Designing a minibinder against a Nocardioides peptidase C39-like protein

The target is a peptidase C39-like domain-containing protein from Nocardioides, and the sequence used may be just one domain of it.

Target sequence: MTGGAPLPFGPALRQPDQRSCGAAVVVVARMLDDAAYAERALPRFGAEVLAAHRRLTGARDATGALQAPWPRAVGTPPWAVARALPRGPHGVRRARGRFEDLLRAVGHGPAALYVGDRWLPRHVLLAVGRDGDGPAARLGVYDPGSGTVRTLTRDAYADGALPLGRWRRPWFAVLPTRSAQASAASAA

Its site is rich in aromatic residues, prolines and arginines. Loops supply L66 through P71, A73, V74, R118 and W119. A helix adds P78 and W79, and strands provide V92 through R94, L120 through R122, W171 and F172.

The binder has 65 residues and three helices.

Starting sequence: MTEADEAWAREGLAEVADELDDEDEVLLVLVALRVYPEAYPDDPERRERLKRRFFEELREAKRAQ

Backbone model:
Amino acid sequence: MTGGAPLPFGPALRQPDQRSCGAAVVVVARMLDDAAYAERALPRFGAEVLAAHRRLTGARDATGALQAPWPRAVGTPPWAVARALPRGPHGVRRARGRFEDLLRAVGHGPAALYVGDRWLPRHVLLAVGRDGDGPAARLGVYDPGSGTVRTLTRDAYADGALPLGRWRRPWFAVLPTRSAQASAASAA
Amino acid sequence: MTEADEAWAREGLAEVADELDDEDEVLLVLVALRVYPEAYPDDPERRERLKRRFFEELREAKRAQ
């Protein structure tokens, strides 16, 4: 994959409000995939994320098809993120047992991770890299709350002990389908 | 989240459970149904309309597969 330039992870890529984390993930994924888009979006990142949030939570998806209603105030639904991420198609899977799938996905294209409390997903992360090999491998995730990349370990993921404050439990993994990953692997 | 809200979400899940193909879909539906009471705590008629709309979209998406 020969995608776009490195992004300035940090305050410049912080979500504009607490409900737009899914939209921020989609915008950052597009910026990583498309350097020309990244150039245009970066100076207006907050506005770009808010516009994306409205599109992702509307009655119709990005193709104009009707989609299940989701209150904008509660965040971005996982199926809307799955439809909007580049290098698709993507599917929504429960997060349990998917750490290895996330590690594999970052080699081929974007993947998202929904995390939250006991009852609901509350926050969305973008898997953007990995560090190390084998059992000690760690997952790098863009956290829209800070705009920075954080490291997740296999044990923290499995134990529901993520270092994300109140949002310690993985809920959904938004993963490229096996065919999308196979196509990317052939091109690599 | 109240016990009543969780019961409402679980009853809604039960209405469509035999139409769901796997545990991923079950969890997705449960989460969606939990969202509506949290978003509209004082509007039970709106929750019912949103639930019925959600079920219609789910069924349409499955027919298109």
């Amino acid at each position: 994959m020969t995608g776009g330039a490195p992004l300035p992870f940090g305050p410049a890529l912080r979500q504009p409000d607490q409900r737009s984390c899914g939209a921020a993930v989609v915008v950052v994924a597009r910026m990583l995939d498309d350097a020309a888009y990244a150039e245009r979006a970066l100076p207006r990142f907050g506005a770009e994320v808010l516009a994306a949030h409205r599109r992702l939570t509307g009655a119709r998806d990005a193709t104009g098809a009707l989609q299940a209603p989701w209150p904008r105030a509660v965040g971005t639904p996982p199926w809307a993120v799955a439809r909007a991420l580049p290098r698709g198609p993507h599917g929504v899977r429960r997060a349990r047992g998917r750490f290895e799938d996330l590690l594999r996905a970052v080699g081929h294209g974007p993947a998202a991770l929904y995390v939250g409390d006991r009852w609901l997903p509350r926050h969305v992360l973008l898997a953007v890299g990995r560090d190390g090999d084998g059992p000690a491998a760690r997952l790098g995730v863009y956290d829209p709350g800070s705009g920075t990349v954080r490291t997740l370990t296999r044990d923290a993921y499995a134990d529901g002990a993520l270092p994300l404050g109140r949002w310690r439990r993985p809920w959904f993994a938004v993963l490229p389908t096996r065919s999308a990953q196979a196509s990317a692997a052939s091109a690599a | 989240m109240t016990e009543a809200d969780e019961a409402w979400a679980r009853e809604g899940l039960a209405e469509v459970a035999d139409e769901l193909d796997d545990e991923d879909e079950v969890l997705l539906v449960l989460v969606a149904l939990r969202v509506y009471p949290e978003a509209y705590p004082d509007d039970p008629e709106r929750r019912e309309r949103l639930k019925r709309r959600f079920f219609e979209e789910l069924r349409e998406a499955k027919r298109a597969q």

All structures and binding effects here are computed, and none has been tested by experiment. Each design is compared with the reference, the best design up to that point. Replacements are always in the binder.

1. What happens with L27I, in the second helix? Result: It is predicted to diminish binding. L27 lies against target R94, W171 and F172, whereas isoleucine retains only F172. The two side chains are equal in size, but isoleucine branches closer to the backbone, which probably costs it the reach this position needs.

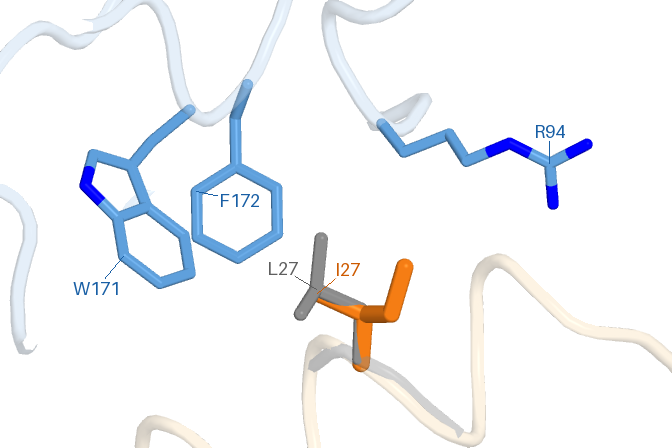
L27I beside target R94, W171 and F172, with the old side chain in gray, the new one in orange and target residues in blue. Only one of the repeated predictions is pictured each time, with dashes for its possible hydrogen bonds; a bond that most other predictions lack is treated as absent in the text.

2. How does V31A, a turn further along, fare? Result: This design underperforms in silico. Valine meets target P121, W171 and F172, and alanine loses touch with W171. The smaller side chain likely leaves this hydrophobic patch underfilled.

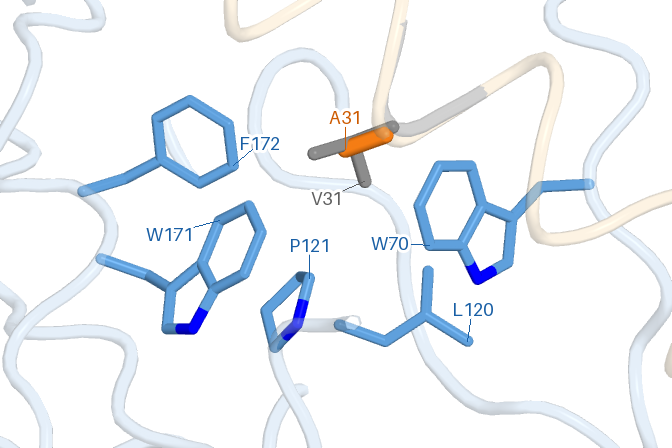
V31A among target W70, L120, P121, W171 and F172.

3. What does A39K do at the end of the second helix? Result: Binding is predicted to diminish. Alanine rests against target P71, while lysine finds no lasting partner. Elsewhere, binder E23 loses its packing against target R94. A long, charged side chain may be a poor match for the nonpolar proline ring.

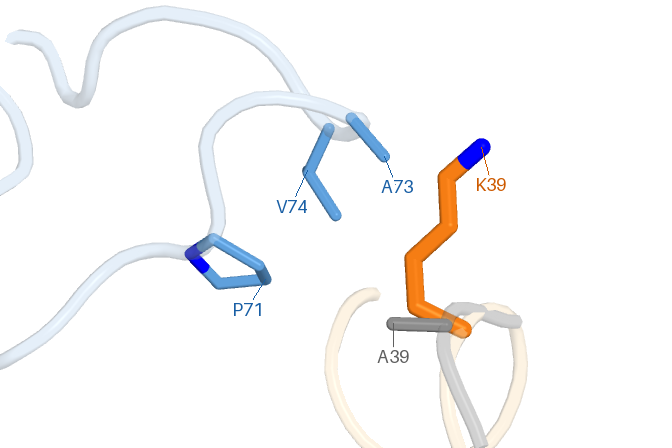
A39K with target P71, A73 and V74.

4. What comes of E38W+R53Y? Result: The pair underperforms by a wide margin in silico, and the complex can no longer be modeled reliably. In the reference, E38 forms a salt bridge with target R122, and R53 in the third helix leans on target P69. Tryptophan cannot supply the negative charge for that bridge, a plausible cause, but the effects of the two replacements cannot be separated.

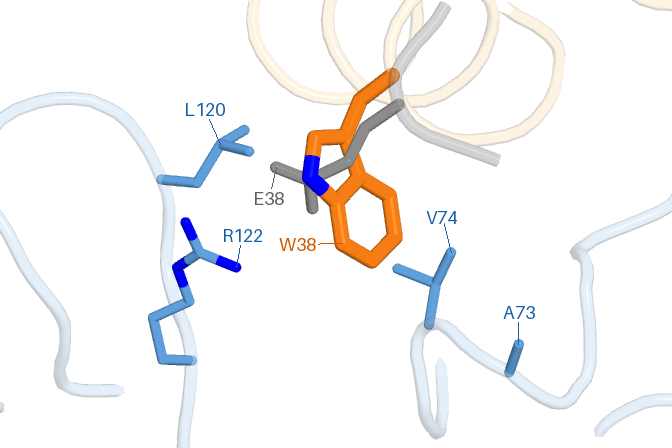
E38W near target A73, V74, L120 and R122.

5. How does L50I+A64R, both in the third helix, compare? Result: Predicted binding is about unchanged, and the reference stays. L50 sits against target P69, which isoleucine only grazes. A64 has no stable partner, and arginine merely brushes target A65. These positions appear to tolerate the changes without gaining from them.

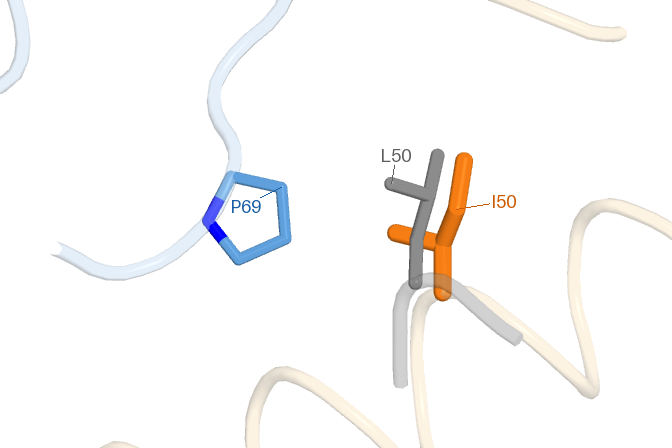
L50I next to target P69.

6. What if the replacements are M1A+V31A? Result: The combination is predicted to diminish binding. At the binder's N-terminus, alanine touches target W119 just as methionine does. A31 again loses target W171, although binder V35 picks up target L120. Since V31A also underperforms alone, it could account for the outcome, and M1A shows no sign of rescuing it.

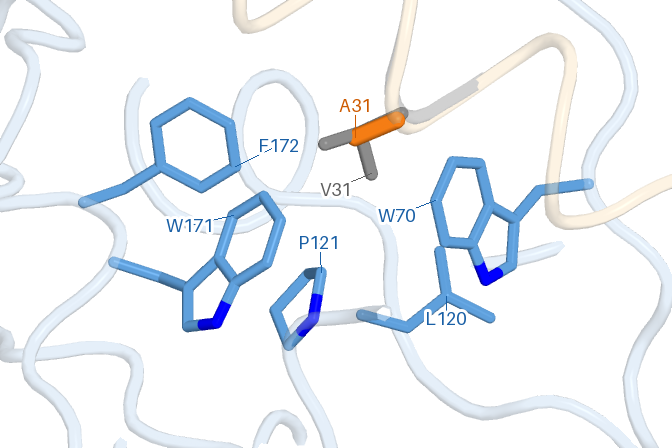
V31A in the M1A+V31A design, with target W70, L120, P121, W171 and F172.

7. Where does E6N+Y40R lead? Result: It is predicted to diminish binding sharply, and the binder's placement becomes uncertain. In the reference, E6 in the first helix lies against target W119, and Y40, in a loop, covers target P71. Asparagine shortens one side chain, and arginine puts a charge where an aromatic ring met proline. Either could be responsible.

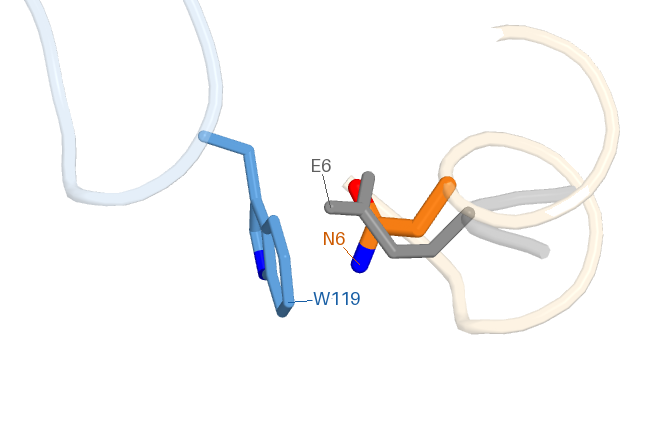
E6N beside target W119, with the variant laid onto the reference's pose.

8. What is the effect of Y36R+E38R in the second helix? Result: The design falls far behind in silico and yields no trustworthy binding geometry. Y36 had made a hydrogen bond to the backbone of target P69, and E38 had paired with target R122. Arginine at 38 would face a like charge, so repulsion is a reasonable suspect, though the loss of the tyrosine may matter as much.

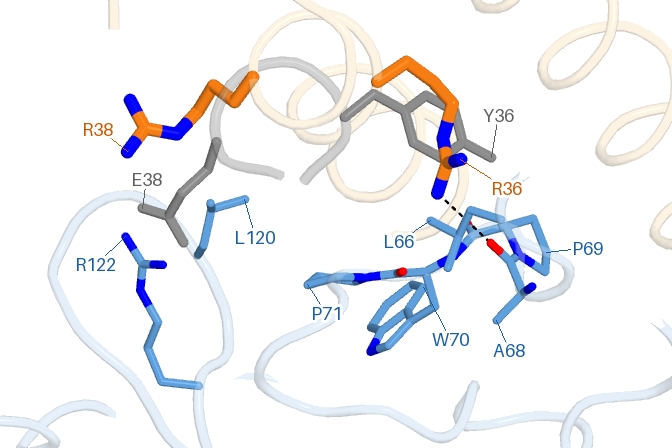
Y36R+E38R with target L66, A68, P69, W70, P71, L120 and R122.

9. What about M1Y+Y36E? Result: Predicted binding diminishes greatly, with no dependable model of the complex. The reference has M1 against target W119 and Y36 hydrogen-bonded to the target's P69 backbone. A charged glutamate cannot donate that bond to a backbone carbonyl. Both designs that replace Y36 do very poorly, which suggests that it matters, but each carries a second replacement.

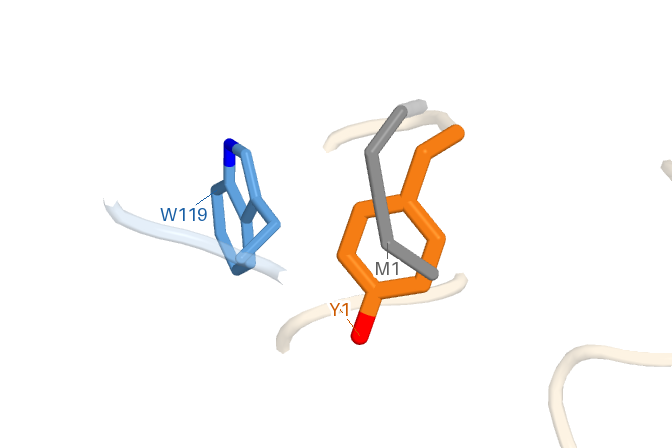
M1Y beside target W119, with the variant laid onto the reference's pose.

10. How does the second helix respond to L28P? Result: This design underperforms severely in silico. Leucine touches target P78, W79 and F172, and proline keeps W79 and F172. Proline is shorter and lacks the backbone NH used in helical hydrogen bonding, so it may both underfill the site and distort the helix here.

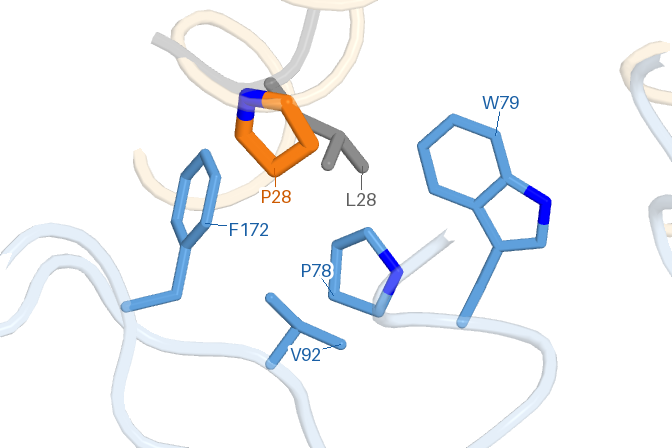
L28P among target P78, W79, V92 and F172.

11. And L28I, at the same position? Result: It performs about level with the reference in silico and is not kept. Isoleucine holds on to target W79 and F172 and trades P78 for V92. Losing P78 is therefore unlikely to explain the proline result by itself. Hydrophobic bulk on a regular helix seems to count for more than exact shape.

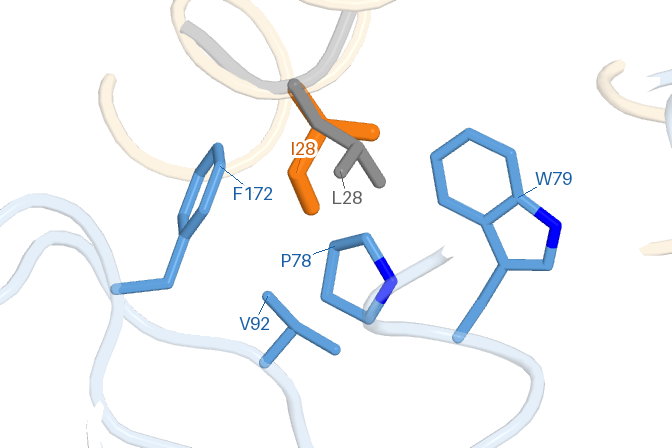
L28I among target P78, W79, V92 and F172.

12. What follows from V35A+E57L? Result: The pair is predicted to boost binding and becomes the reference. In the second helix, V35 touches target W70, P71 and V74, while alanine keeps only V74. In the third, leucine preserves E57's contacts with target Q67 and A68 and adds L66. Elsewhere, binder L28 gains target V92, binder Y36 gains target P71, and binder F54 gains target P69. Leucine plausibly suits the nonpolar L66 and A68 better than glutamate, and alanine may let the helix settle closer, but neither is tested alone.

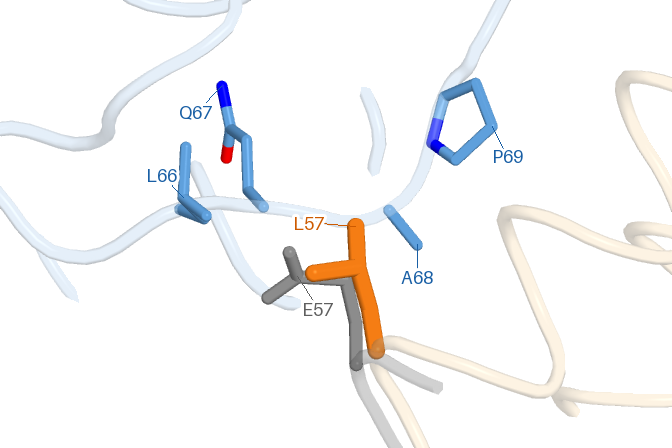
E57L alongside target L66, Q67, A68 and P69.

13. How does E23W+Y40L fare on this new reference? Result: Binding is predicted to diminish steeply, and the model offers no convincing placement. E23, early in the second helix, had lain against target R94 and formed a salt bridge with it, while Y40 had covered target P71. Tryptophan gives up the charge pairing and leucine the aromatic ring. Their shares of the loss are unknown.

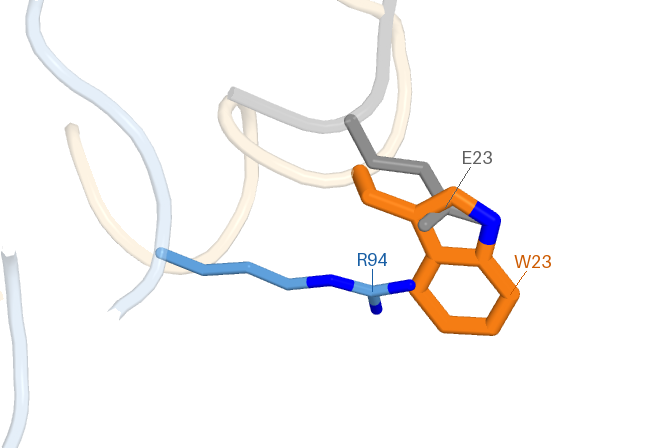
E23W next to target R94.

14. What do the second-helix replacements R34V+A39V bring? Result: The design underperforms heavily in silico, leaving its binding mode unresolved. R34 had stretched along target W119 and L120 and hydrogen-bonded to the W119 backbone, and A39 had touched target P71. Valine's side chain can provide neither arginine's reach nor its hydrogen bond. It also favors helices less than either original residue, so both changes may contribute.

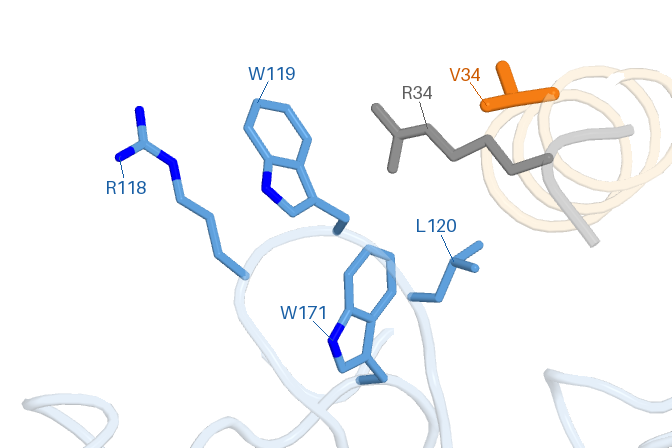
R34V with target R118, W119, L120 and W171.

15. What happens with A32P, within the second helix? Result: It outperforms the reference in silico and is carried forward. Both alanine and proline contact target W70. Around them, binder V31 gains target V74 and binder A35 gains target L120, while binder A39 leaves target P71. Proline rings often sit well against tryptophan, and a small bend in the helix might improve its neighbors' fit. The contrast with L28P suggests that proline's effect depends on its exact position.

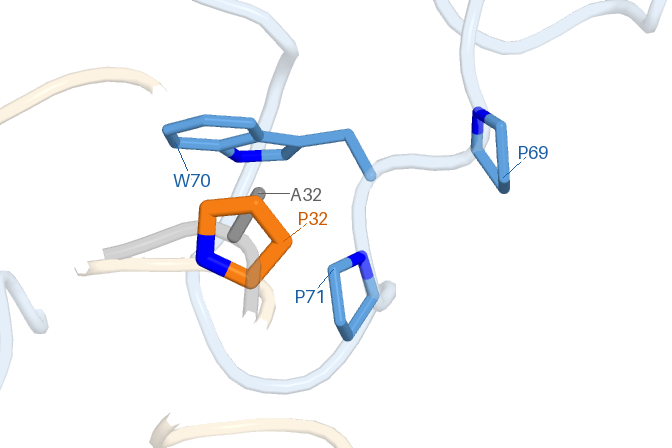
A32P beside target P69, W70 and P71.

16. What does F54Y do in the third helix? Result: It is predicted to boost binding and is kept. In the current reference, F54 touches target A68 and P69. Tyrosine retains both and reaches target W79, a contact that phenylalanine had in the starting design but has since lost. The hydroxyl extends the aromatic side chain, which probably helps it span the gap.

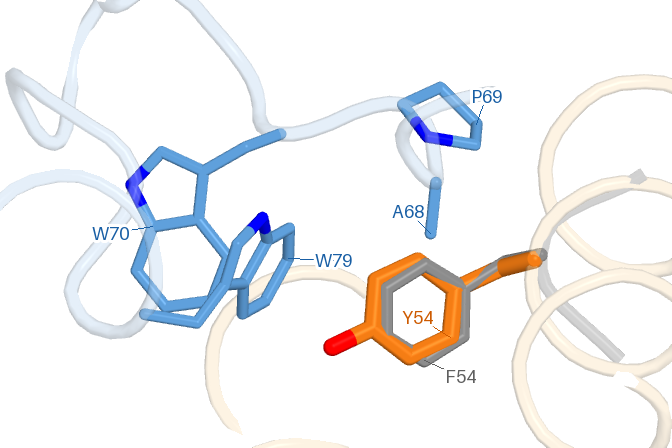
F54Y with target A68, P69, W70 and W79.

The best design overall carries A32P+V35A+F54Y+E57L. It far outperforms the starting design in silico, and its interface is predicted with confidence.

Final sequence: MTEADEAWAREGLAEVADELDDEDEVLLVLVPLRAYPEAYPDDPERRERLKRRYFELLREAKRAQ

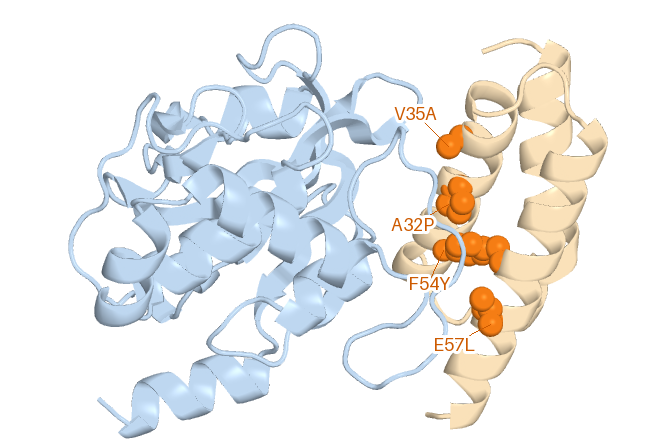
The whole final complex, with the target in pale blue, the binder in pale orange and side chains that differ from the start as orange spheres.

For this target, the predictions favor a hydrophobic face on the binder's second helix. Leucine at 27 and valine at 31 reach target W171 and F172, and position 28 accepts leucine or isoleucine. Proline at 32 suits target W70. On the third helix, tyrosine at 54 spans target A68, P69 and W79. Leucine at 57, against target L66 and A68, is favored together with alanine at 35.

Around this core, the best model retains salt bridges from binder E23, D24 and E38 to target R94, R93 and R122, respectively. Binder R34 and Y36 hydrogen-bond to the target backbone at W119 and P69. Keeping these polar side chains, along with Y40, is prudent, although D24 is never varied and the others change only in pairs.

The predictions disfavor isoleucine at 27, alanine at 31, proline at 28 and lysine at 39, as well as paired replacements that remove a salt bridge, a hydrogen bond to the target backbone or the aromatic ring at 40.